Q: The target is a carboxymuconolactone decarboxylase-like domain-containing protein from Bacillales: MNQCLQAIRDYKESVGVFQQMSPEFTQAYNEFTGVSFAEGSLSQKEKQLIALGVSLASQDEYCILYHTMEALHKGATEQEIYEALQVTAALRGGAAFSQLSLVRRALAVFKDQMQ

The starting antibody Fv has heavy (HC) and light (LC) chains, each numbered sequentially: VH: EVQLVESGGGLVQPGGSLRLSCAASGFTLSDYEMNWVRQAPGKGLEWVGEIGDYSGKPTTHYAESVKGRFTISRDDSKNSLYLQMNSLKTEDTAVYYCARIVDFIFRLVYPDENDSPWGQGTTVTVSS VL: DIVMTQTPLSLSVTPGQPASISCKSSQSLVFLYGHIQLNWVLQKPGQSPQRLIYEASNRDSGVPDRFSGSGSGTDFTLKISRVEAEDVGVYYCMQDLYLITFGQGTKLEIK

Co-folded model of the target and the binder:
């Protein structure tokens, strides 16, 4: 099982479990994030790059993998991904930069699928 | 080519047991979330259950109508999916399909592998 | 369980005319960050089901562009701009947010 696929699948399963316990909260939260990431004045790609920056700053492994993959699917280039890391590192220093291995893992998986 | 072939259907009495098999070719079955779906005569589609890897372990979920009576399993060495059906009832009479139902998570990681094949089905008849 | 309700349950259409099928879910099918967990599945007579639309509006490979899906939240629509003879079958909406469930099906016939 691909490590990126496994991590993201585990996340969805956990949200599904939480939905059964707290359905009103989970549904509202899903809708809220859906509105946040909709195409607007910022493109969906730009929003995913912002989310990647926030994920790097928060050191959230699942979100780093997830939002790197989402950014790539929305048309982000490898250079744009690295520039999101650069911006985050300027603000959060080595804590953001130390997460480069997760970004590179997602990039490697995406490159293997995209020619 | 990707194929799913179900087998093991037949006639069985209420209270009996039956084991269905689904042989996969053209892909590694354990990389995907796999599903059983059934269709009673003249009725719509009803999801039966799923098996997938969660936290590195095979994990199953079932429809309430079959929970406790049906068990999904997989044999990776044979690239095969199974449905063990116990305590069968007449309302379990249906064509049973195995299906690879690809969700958005799989599409996110493997964008070129979005196919969602279904098998041809195997018929289970539960009657006296 | 998430209940999926389709209307109409049966539809008879003159070739070349449009068709529209509605699907309503008992709860929102939006997953985190805007992924809509709604699919459309077609079962042609005597055949196994096949997916036509995923994430509410995306056509599967090989599906003609006369098929279009729309909607978000709880209300979804499948449209066929010009119905052809090969479109005969039963159309199901299917949610994959949590523990897959199907609508009752809409039988499309040609007149």
């Amino acid at each position: 099982m691909n490590q990126c696929l496994q991590a993201i699948r585990d996340y969805k399963e956990s949200v599904g479990v939480f939905q059964q316990m707290s359905p009103e909260f989970t549904q509202a939260y899903n809708e809220f994030t859906g509105v946040s990431f909709a195409e607007g004045s910022l493109s969906q790609k730009e929003k995913q790059l912002i989310a990647l920056g926030v994920s790097l700053a928060s050191q959230d492994e699942y979100c780093i993998l997830y939002h790197t993959m989402e950014a790539l699917h929305k048309g982000a280039t490898e250079q744009e991904i690295y520039e999101a890391l650069q911006v985050t590192a300027a603000l959060r220093g080595g804590a953001a930069f130390s997460q480069l291995s997760l970004v590179r893992r997602a990039l490697a998986v995406f490159k293997d699928q995209m020619q | 080519e990707v194929q799913l072939v179900e087998s093991g259907g037949g006639l069985v009495q209420p209270g009996g047991s039956l084991r269905l098999s689904c042989a996969a070719s053209g892909f590694t079955l354990s990389d995907y979330e796999m599903n059983w779906v059934r269709q009673a005569p003249g009725k719509g589609l009803e999801w039966v259950g799923e098996i997938g890897d969660y936290s590195g372990k095979p994990t199953t979920h079932y429809a309430e109508s079959v929970k406790g009576r049906f068990t999904i399993s997989r044999d990776d060495s044979k690239n095969s999916l199974y449905l063990q059906m116990n305590s069968l009832k007449t309302e379990d009479t249906a064509v049973y399909y195995c299906a690879r139902i690809v969700d958005f998570i799989f599409r996110l990681v493997y964008p070129d592998e979005n196919d969602s094949p279904w098998g041809q089905g195997t018929t289970v008849t539960v009657s006296s | 369980d998430i209940v999926m309700t389709q209307t109409p349950l049966s539809l008879s259409v003159t070739p070349g005319q449009p068709a529209s099928i509605s699907c309503k879910s008992s709860q929102s099918l939006v997953f985190l960050y805007g992924h809509i967990q709604l699919n459309w599945v077609l079962q042609k007579p005597g055949q196994s089901p096949q997916r036509l639309i995923y994430e509410a509006s995306n056509r599967d490979s090989g599906v003609p562009d006369r098929f279009s899906g729309s909607g978000s939240g709880t209300d979804f629509t499948l449209k066929i701009s010009r119905v052809e003879a090969e479109d005969v079958g039963v159309y199901y909406c299917m949610q994959d947010l949590y523990l897959i469930t199907f609508g009752q099906g809409t039988k499309l016939e040609i007149k």

A: All structures and outcomes here come from computation, not from experiment.

Q: In what direction, if any, would HC Phe106 to Arg move binding?

A: It is predicted to stay put, so the starting design remains the reference. In CDR-H3, the phenylalanine rests on target Leu5, whereas arginine only grazes target Leu5 and Arg9. That hydrophobic contact seems dispensable.

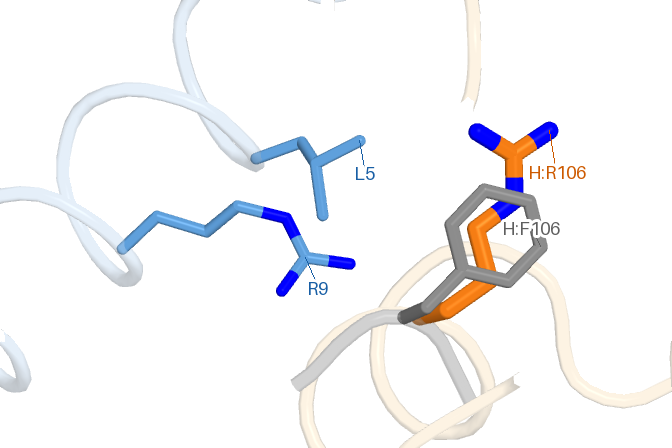
HC Phe106 (gray) to Arg (orange), with target Leu5 and Arg9 in blue. Only one of the repeated predictions is pictured each time, with dashes for its possible hydrogen bonds; the text goes by what most predictions agree on, which may be fewer bonds.

Q: How does LC Val30 to Lys alter the interaction?

A: It leaves predicted binding about the same and is not kept. This CDR-L1 lysine retains valine's contacts and adds a salt bridge to target Glu31, but LC Ser28 loses its hydrogen bond to that glutamate. The two may cancel.

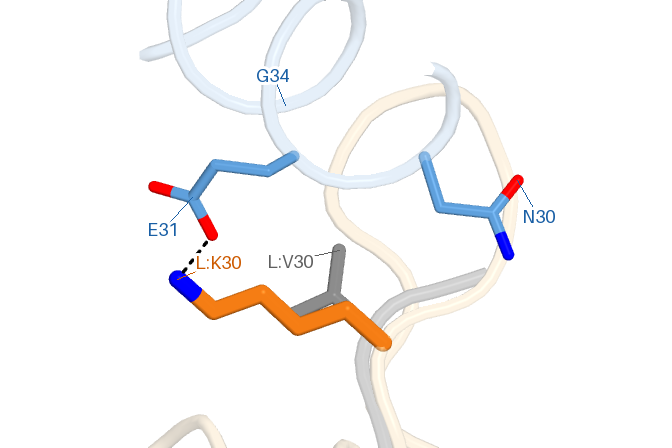
LC Val30 to Lys, with target Asn30, Glu31 and Gly34.

Q: I only have budget for mutants that improve binding. Does LC Gln27 to Tyr qualify?

A: It qualifies; predicted binding goes up, and this becomes the reference. The CDR-L1 glutamine hydrogen-bonds to target Gln19 and Gln27. Tyrosine lies against target Gln19, Pro23 and Gln27 and hydrogen-bonds to the backbone of the latter two. Its ring probably helps by covering more of the helical surface while still offering a polar tip.

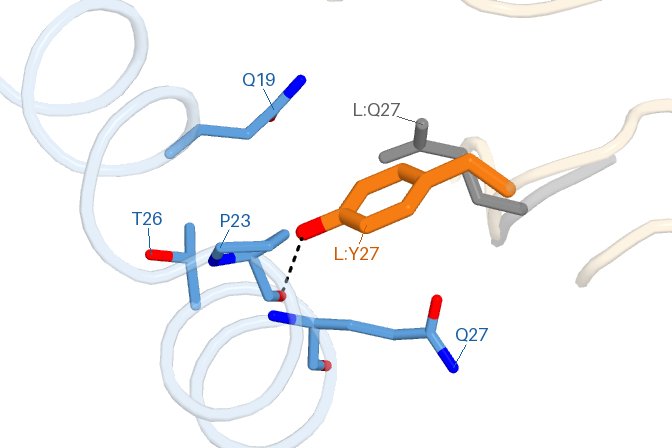
LC Gln27 to Tyr, with target Gln19, Pro23 and Gln27.

Q: Suppose someone combines HC Tyr54 to Arg, HC Ser55 to His and HC Tyr110 to Asn. Is that an upgrade?

A: No, the prediction is more of a wash, and the reference stands. In CDR-H2, arginine trades tyrosine's packing on target Arg9 and Glu13 for contact with target Gln6 and a salt bridge to target Asp10, while histidine loses serine's backbone hydrogen bond to that aspartate. In CDR-H3, asparagine hydrogen-bonds to target Gln113 in place of target Asn2. Gains and losses may balance.

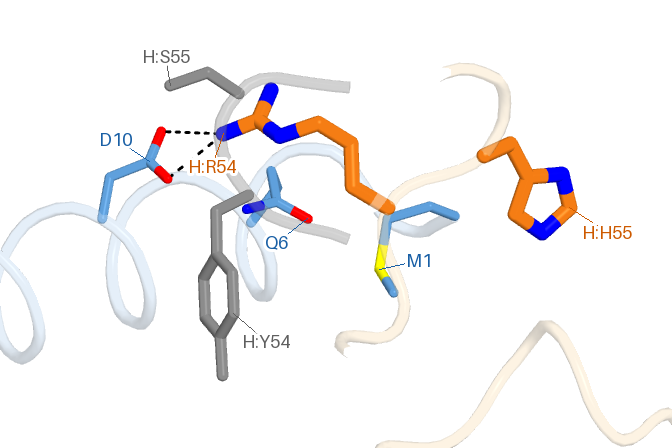
HC Tyr54 to Arg and HC Ser55 to His near target Met1, Gln6 and Asp10, with the old binder laid onto the new pose.

Q: Claim: a mutant with HC Tyr32 to Ser, HC Val109 to Met and LC Tyr27 to His beats the reference. Agree or disagree?

A: Disagree; it is predicted to bind worse and is dropped. Serine loses a faint CDR-H1 contact with target Arg9, and methionine reaches beyond target Leu5 to target Cys4 and Val109. Histidine merely brushes target Gln27, giving up tyrosine's packing and hydrogen bonds. That loss is a plausible cause, though no mutation is isolated here.

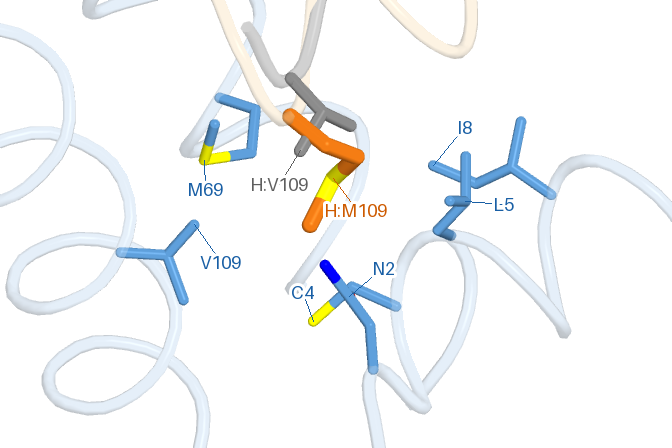
HC Val109 to Met, with target Cys4, Leu5 and Val109.

Q: Where does HC Leu108 to Ile land relative to the reference?

A: On par in the predictions, so leucine stays. This CDR-H3 leucine sits against target Tyr66, Met69, Glu70 and His73. Isoleucine keeps only target Met69 and Glu70, suggesting that the patch tolerates a differently branched hydrophobic side chain.

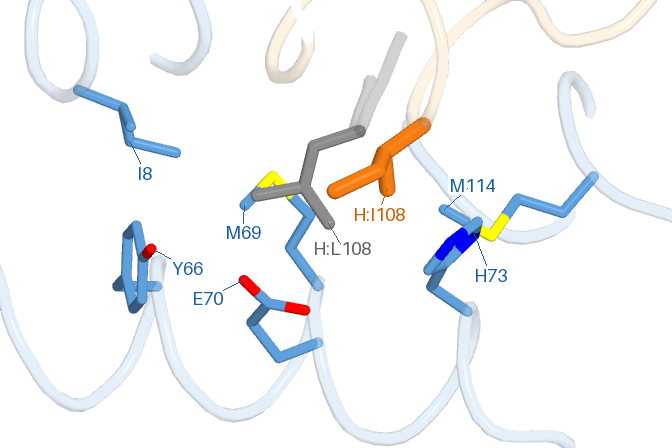
HC Leu108 to Ile, with target Tyr66, Met69, Glu70 and His73.

Q: Which way, if any, would LC Leu97 to Pro move binding?

A: Downward, by prediction, so it is discarded. Both residues only skim the target from CDR-L3, but with proline, target Lys12 loses its hydrogen bonds with LC Gln37 and LC Asp96 and its packing with HC Phe104. Proline's constrained backbone may reshape the loop, and gains elsewhere, including a salt bridge from HC Asp103 to that lysine, apparently fall short.

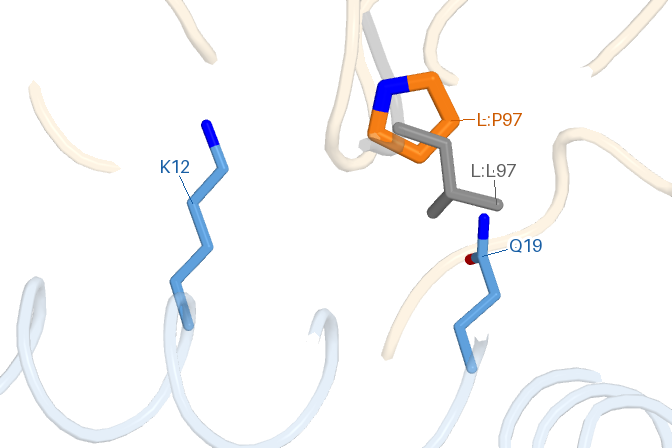
LC Leu97 to Pro, with target Lys12 and Gln19.

Q: What does LC Leu32 to Asn do to the interaction?

A: The modelled interaction is enhanced, making this the reference. In CDR-L1, leucine presses on target Tyr11, Tyr29 and Asn30. Asparagine still touches target Tyr11 and hydrogen-bonds to it and to target Asn30, so an amide may suit these polar groups better. New packing nearby, such as LC Phe31 on target Tyr11, could also contribute.

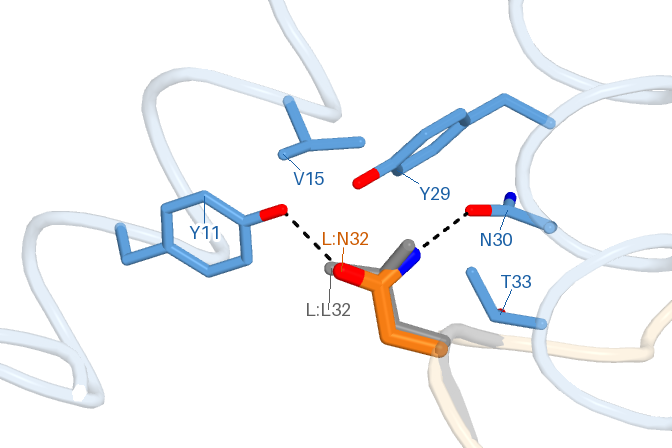
LC Leu32 to Asn, with target Tyr11, Tyr29 and Asn30.

Q: Does combining HC Phe106 to His, HC Asp112 to Ile and LC Phe31 to Tyr earn a place in my budget?

A: It does; predicted binding rises, and all three enter the reference. Histidine largely lets go of target Leu5. Isoleucine settles against target Gln113 and Met114, which aspartate hardly reaches, and neighboring HC Pro111 also meets that methionine. Tyrosine keeps the ring's contacts with target Lys12 and Val15 but loses target Tyr11. LC Asn32 also leaves target Tyr11 and bonds to target Thr33. Replacing a charge with a hydrophobic group beside methionine plausibly helps, but the credit belongs to the set.

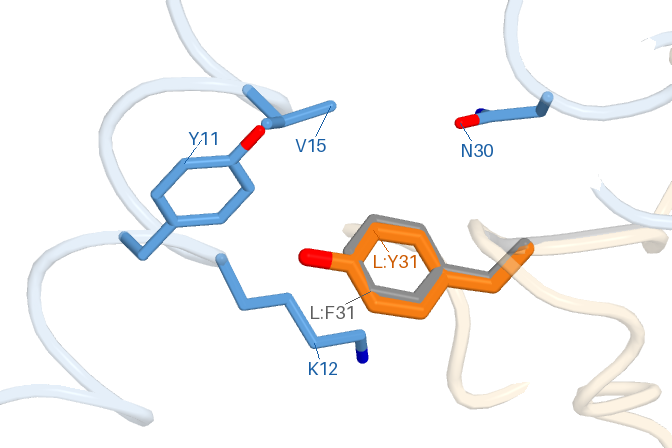
LC Phe31 to Tyr, with target Tyr11, Lys12 and Val15.

Q: Would swapping HC Tyr110 to Phe be an upgrade?

A: No, a computed wash, so tyrosine remains. Removing the hydroxyl costs the hydrogen bond to target Asn2, while the ring stays on target Gln113 and picks up target Leu5, perhaps an even trade.

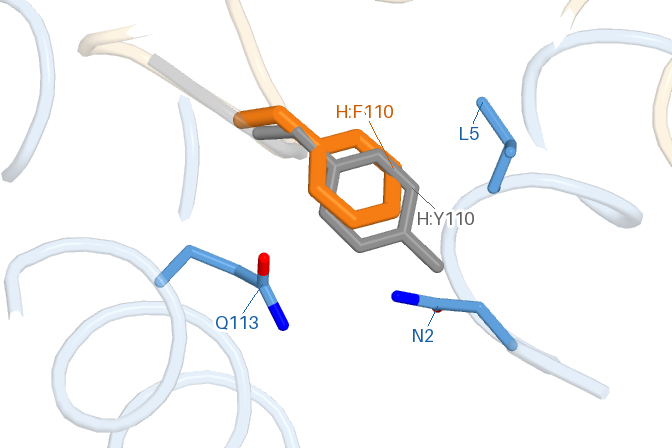
HC Tyr110 to Phe, with target Asn2, Leu5 and Gln113.

Q: Claim: HC Leu108 to Ile improves on the current reference. Agree or disagree?

A: Disagree; predicted binding is again about equal, and it is not adopted. Isoleucine now holds target Met69 and His73 but releases target Tyr66 and Glu70. HC Val109 gains packing, while HC Glu33 loses its salt bridge to target Arg9. The contacts seem to shuffle without net benefit.

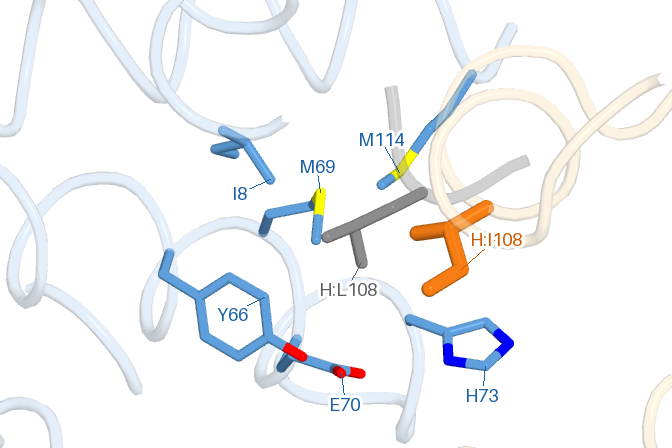
HC Leu108 to Ile, beside target Tyr66, Met69, Glu70 and His73.

Q: Where does HC Val109 to Ala fall against the reference?

A: Level with it, as modelled, so valine stays. Alanine still reaches target Leu5, suggesting that this CDR-H3 position needs little bulk.

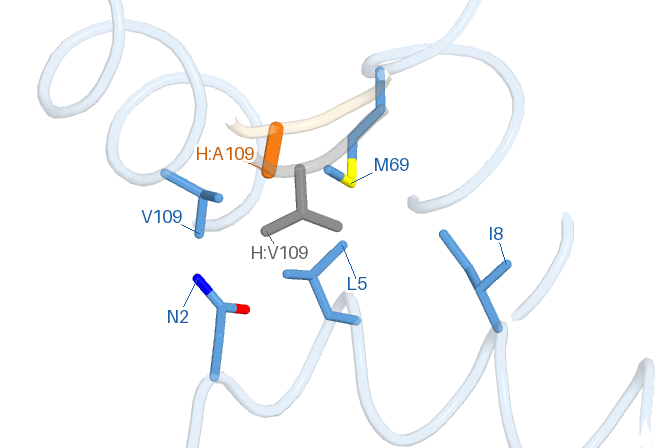
HC Val109 to Ala, with target Leu5, Ile8 and Met69.

Q: In what direction, if any, would HC Asp53 to Ser, HC Val109 to Ala and HC Tyr110 to Phe together move binding?

A: No direction is predicted, and the reference holds. Serine gives up a CDR-H2 salt bridge to target Arg9. Alanine and phenylalanine both touch target Leu5, but tyrosine's contacts with target Asn2 and Gln113 disappear. The bridge may be expendable because HC Glu33 and HC Asp103 also pair with that arginine.

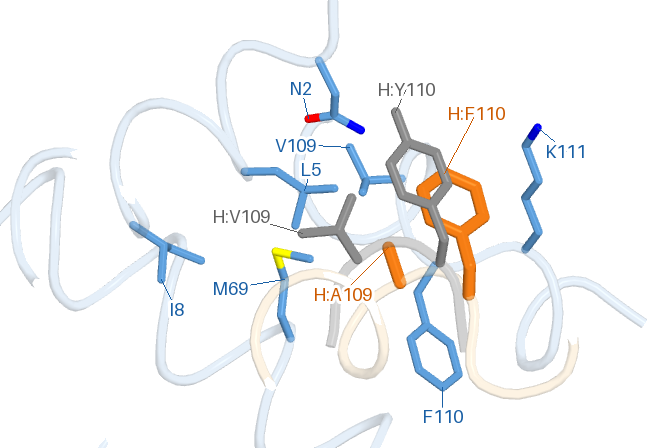
HC Val109 to Ala and HC Tyr110 to Phe, with target Asn2, Leu5 and Ile8.

Q: State how LC Ile100 to Pro affects the interaction.

A: The computed interaction is essentially unaltered, and isoleucine is retained. Neither residue makes lasting contact with the target from this CDR-L3 position, which may be why proline is tolerated.

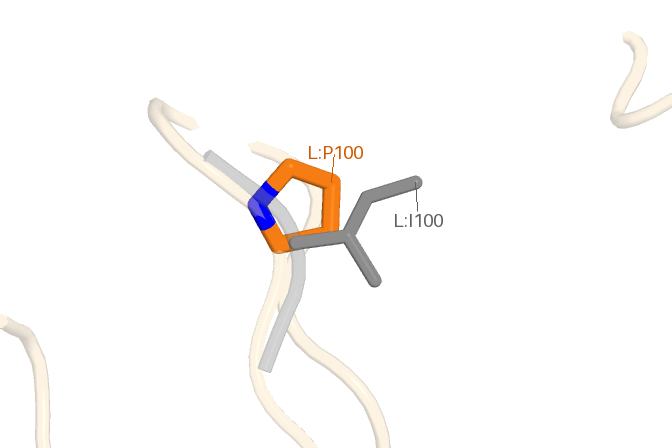
LC Ile100 to Pro, with no target residue close enough to draw.

Q: Does HC Ser55 to Trp qualify for my budget?

A: It doesn't; predicted binding is flat, so serine stays. Serine has no stable target contact in this reference, whereas tryptophan leans on target Asp10 and makes a backbone hydrogen bond with it. However, HC Asp53 loses its salt bridge to target Arg9, and HC Glu50 approaches the like-charged target Glu13, possibly offsetting the gain.

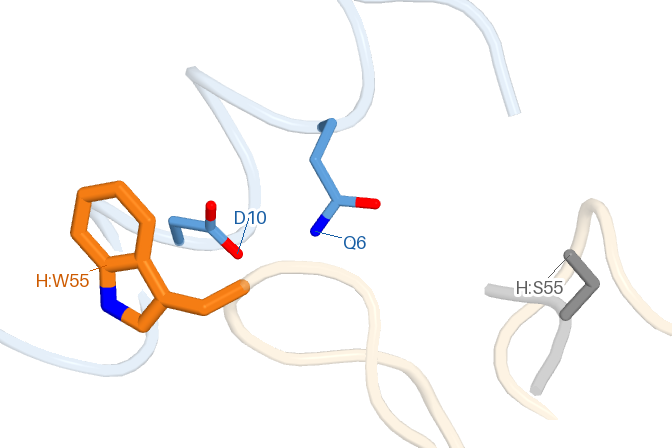
HC Ser55 to Trp near target Gln6 and Asp10, with the old binder laid onto the new pose.

Q: Suppose someone makes HC Thr59 to His, LC Tyr33 to Met and LC Leu97 to Gln. Is that an upgrade?

A: No, a predicted downgrade, and none is kept. Histidine, like threonine, scarcely meets target Glu13, and glutamine preserves a backbone hydrogen bond to target Lys12. Methionine still contacts target Phe37, Tyr66 and His67 but loses packing on target Thr33, and the HC Asp53 salt bridge also goes. A ring may fit those aromatic neighbors better, though the contacts don't settle the cause.

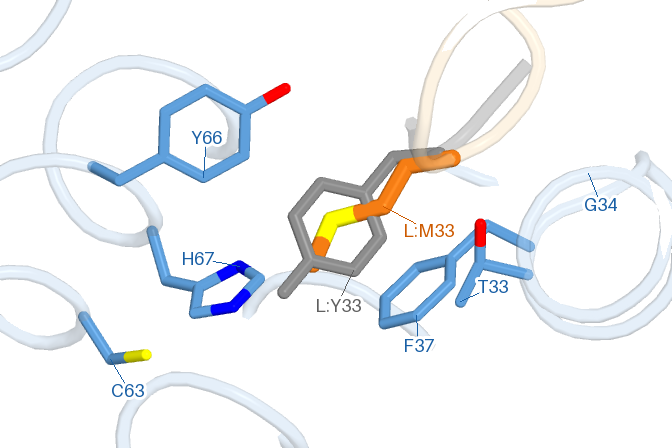
LC Tyr33 to Met, with target Thr33, Phe37, Tyr66 and His67.

Q: Which design is best overall?

A: The one carrying LC Gln27 to Tyr, LC Phe31 to Tyr, LC Leu32 to Asn, HC Phe106 to His and HC Asp112 to Ile. It is predicted to bind far better than the start, with a confidently modelled interface: VH: EVQLVESGGGLVQPGGSLRLSCAASGFTLSDYEMNWVRQAPGKGLEWVGEIGDYSGKPTTHYAESVKGRFTISRDDSKNSLYLQMNSLKTEDTAVYYCARIVDFIHRLVYPIENDSPWGQGTTVTVSS VL: DIVMTQTPLSLSVTPGQPASISCKSSYSLVYNYGHIQLNWVLQKPGQSPQRLIYEASNRDSGVPDRFSGSGSGTDFTLKISRVEAEDVGVYYCMQDLYLITFGQGTKLEIK

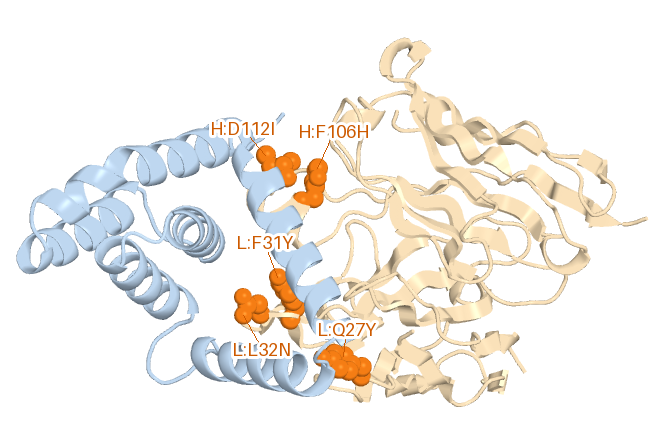
The final complex, with the target pale blue, the binder pale orange and the mutated side chains as orange spheres.

Q: What does this target want from a binder?

A: The predictions favor a CDR-L1 that combines rings with hydrogen bonds: LC Tyr27 against target Gln19, Pro23 and Gln27, a small polar LC Asn32 by target Asn30 and Thr33, and probably an aromatic LC Tyr33 among target Phe37, Tyr66 and His67.

In CDR-H3, they favor hydrophobic side chains at HC position 108, beside target Met69, and possibly HC position 112, beside target Met114, though the latter is supported only in combination. The best model also surrounds target Arg9 with acidic HC residues and holds target Lys12 through LC Gln37, backbone hydrogen bonds involving CDR-L3, and packing from HC Phe104 and HC Ile105.

They argue against proline at LC position 97 and, less certainly, against replacing LC Tyr27 or LC Tyr33. An extra salt bridge at LC position 30 or more bulk at HC position 55 brings no predicted gain, perhaps because each displaces existing contacts.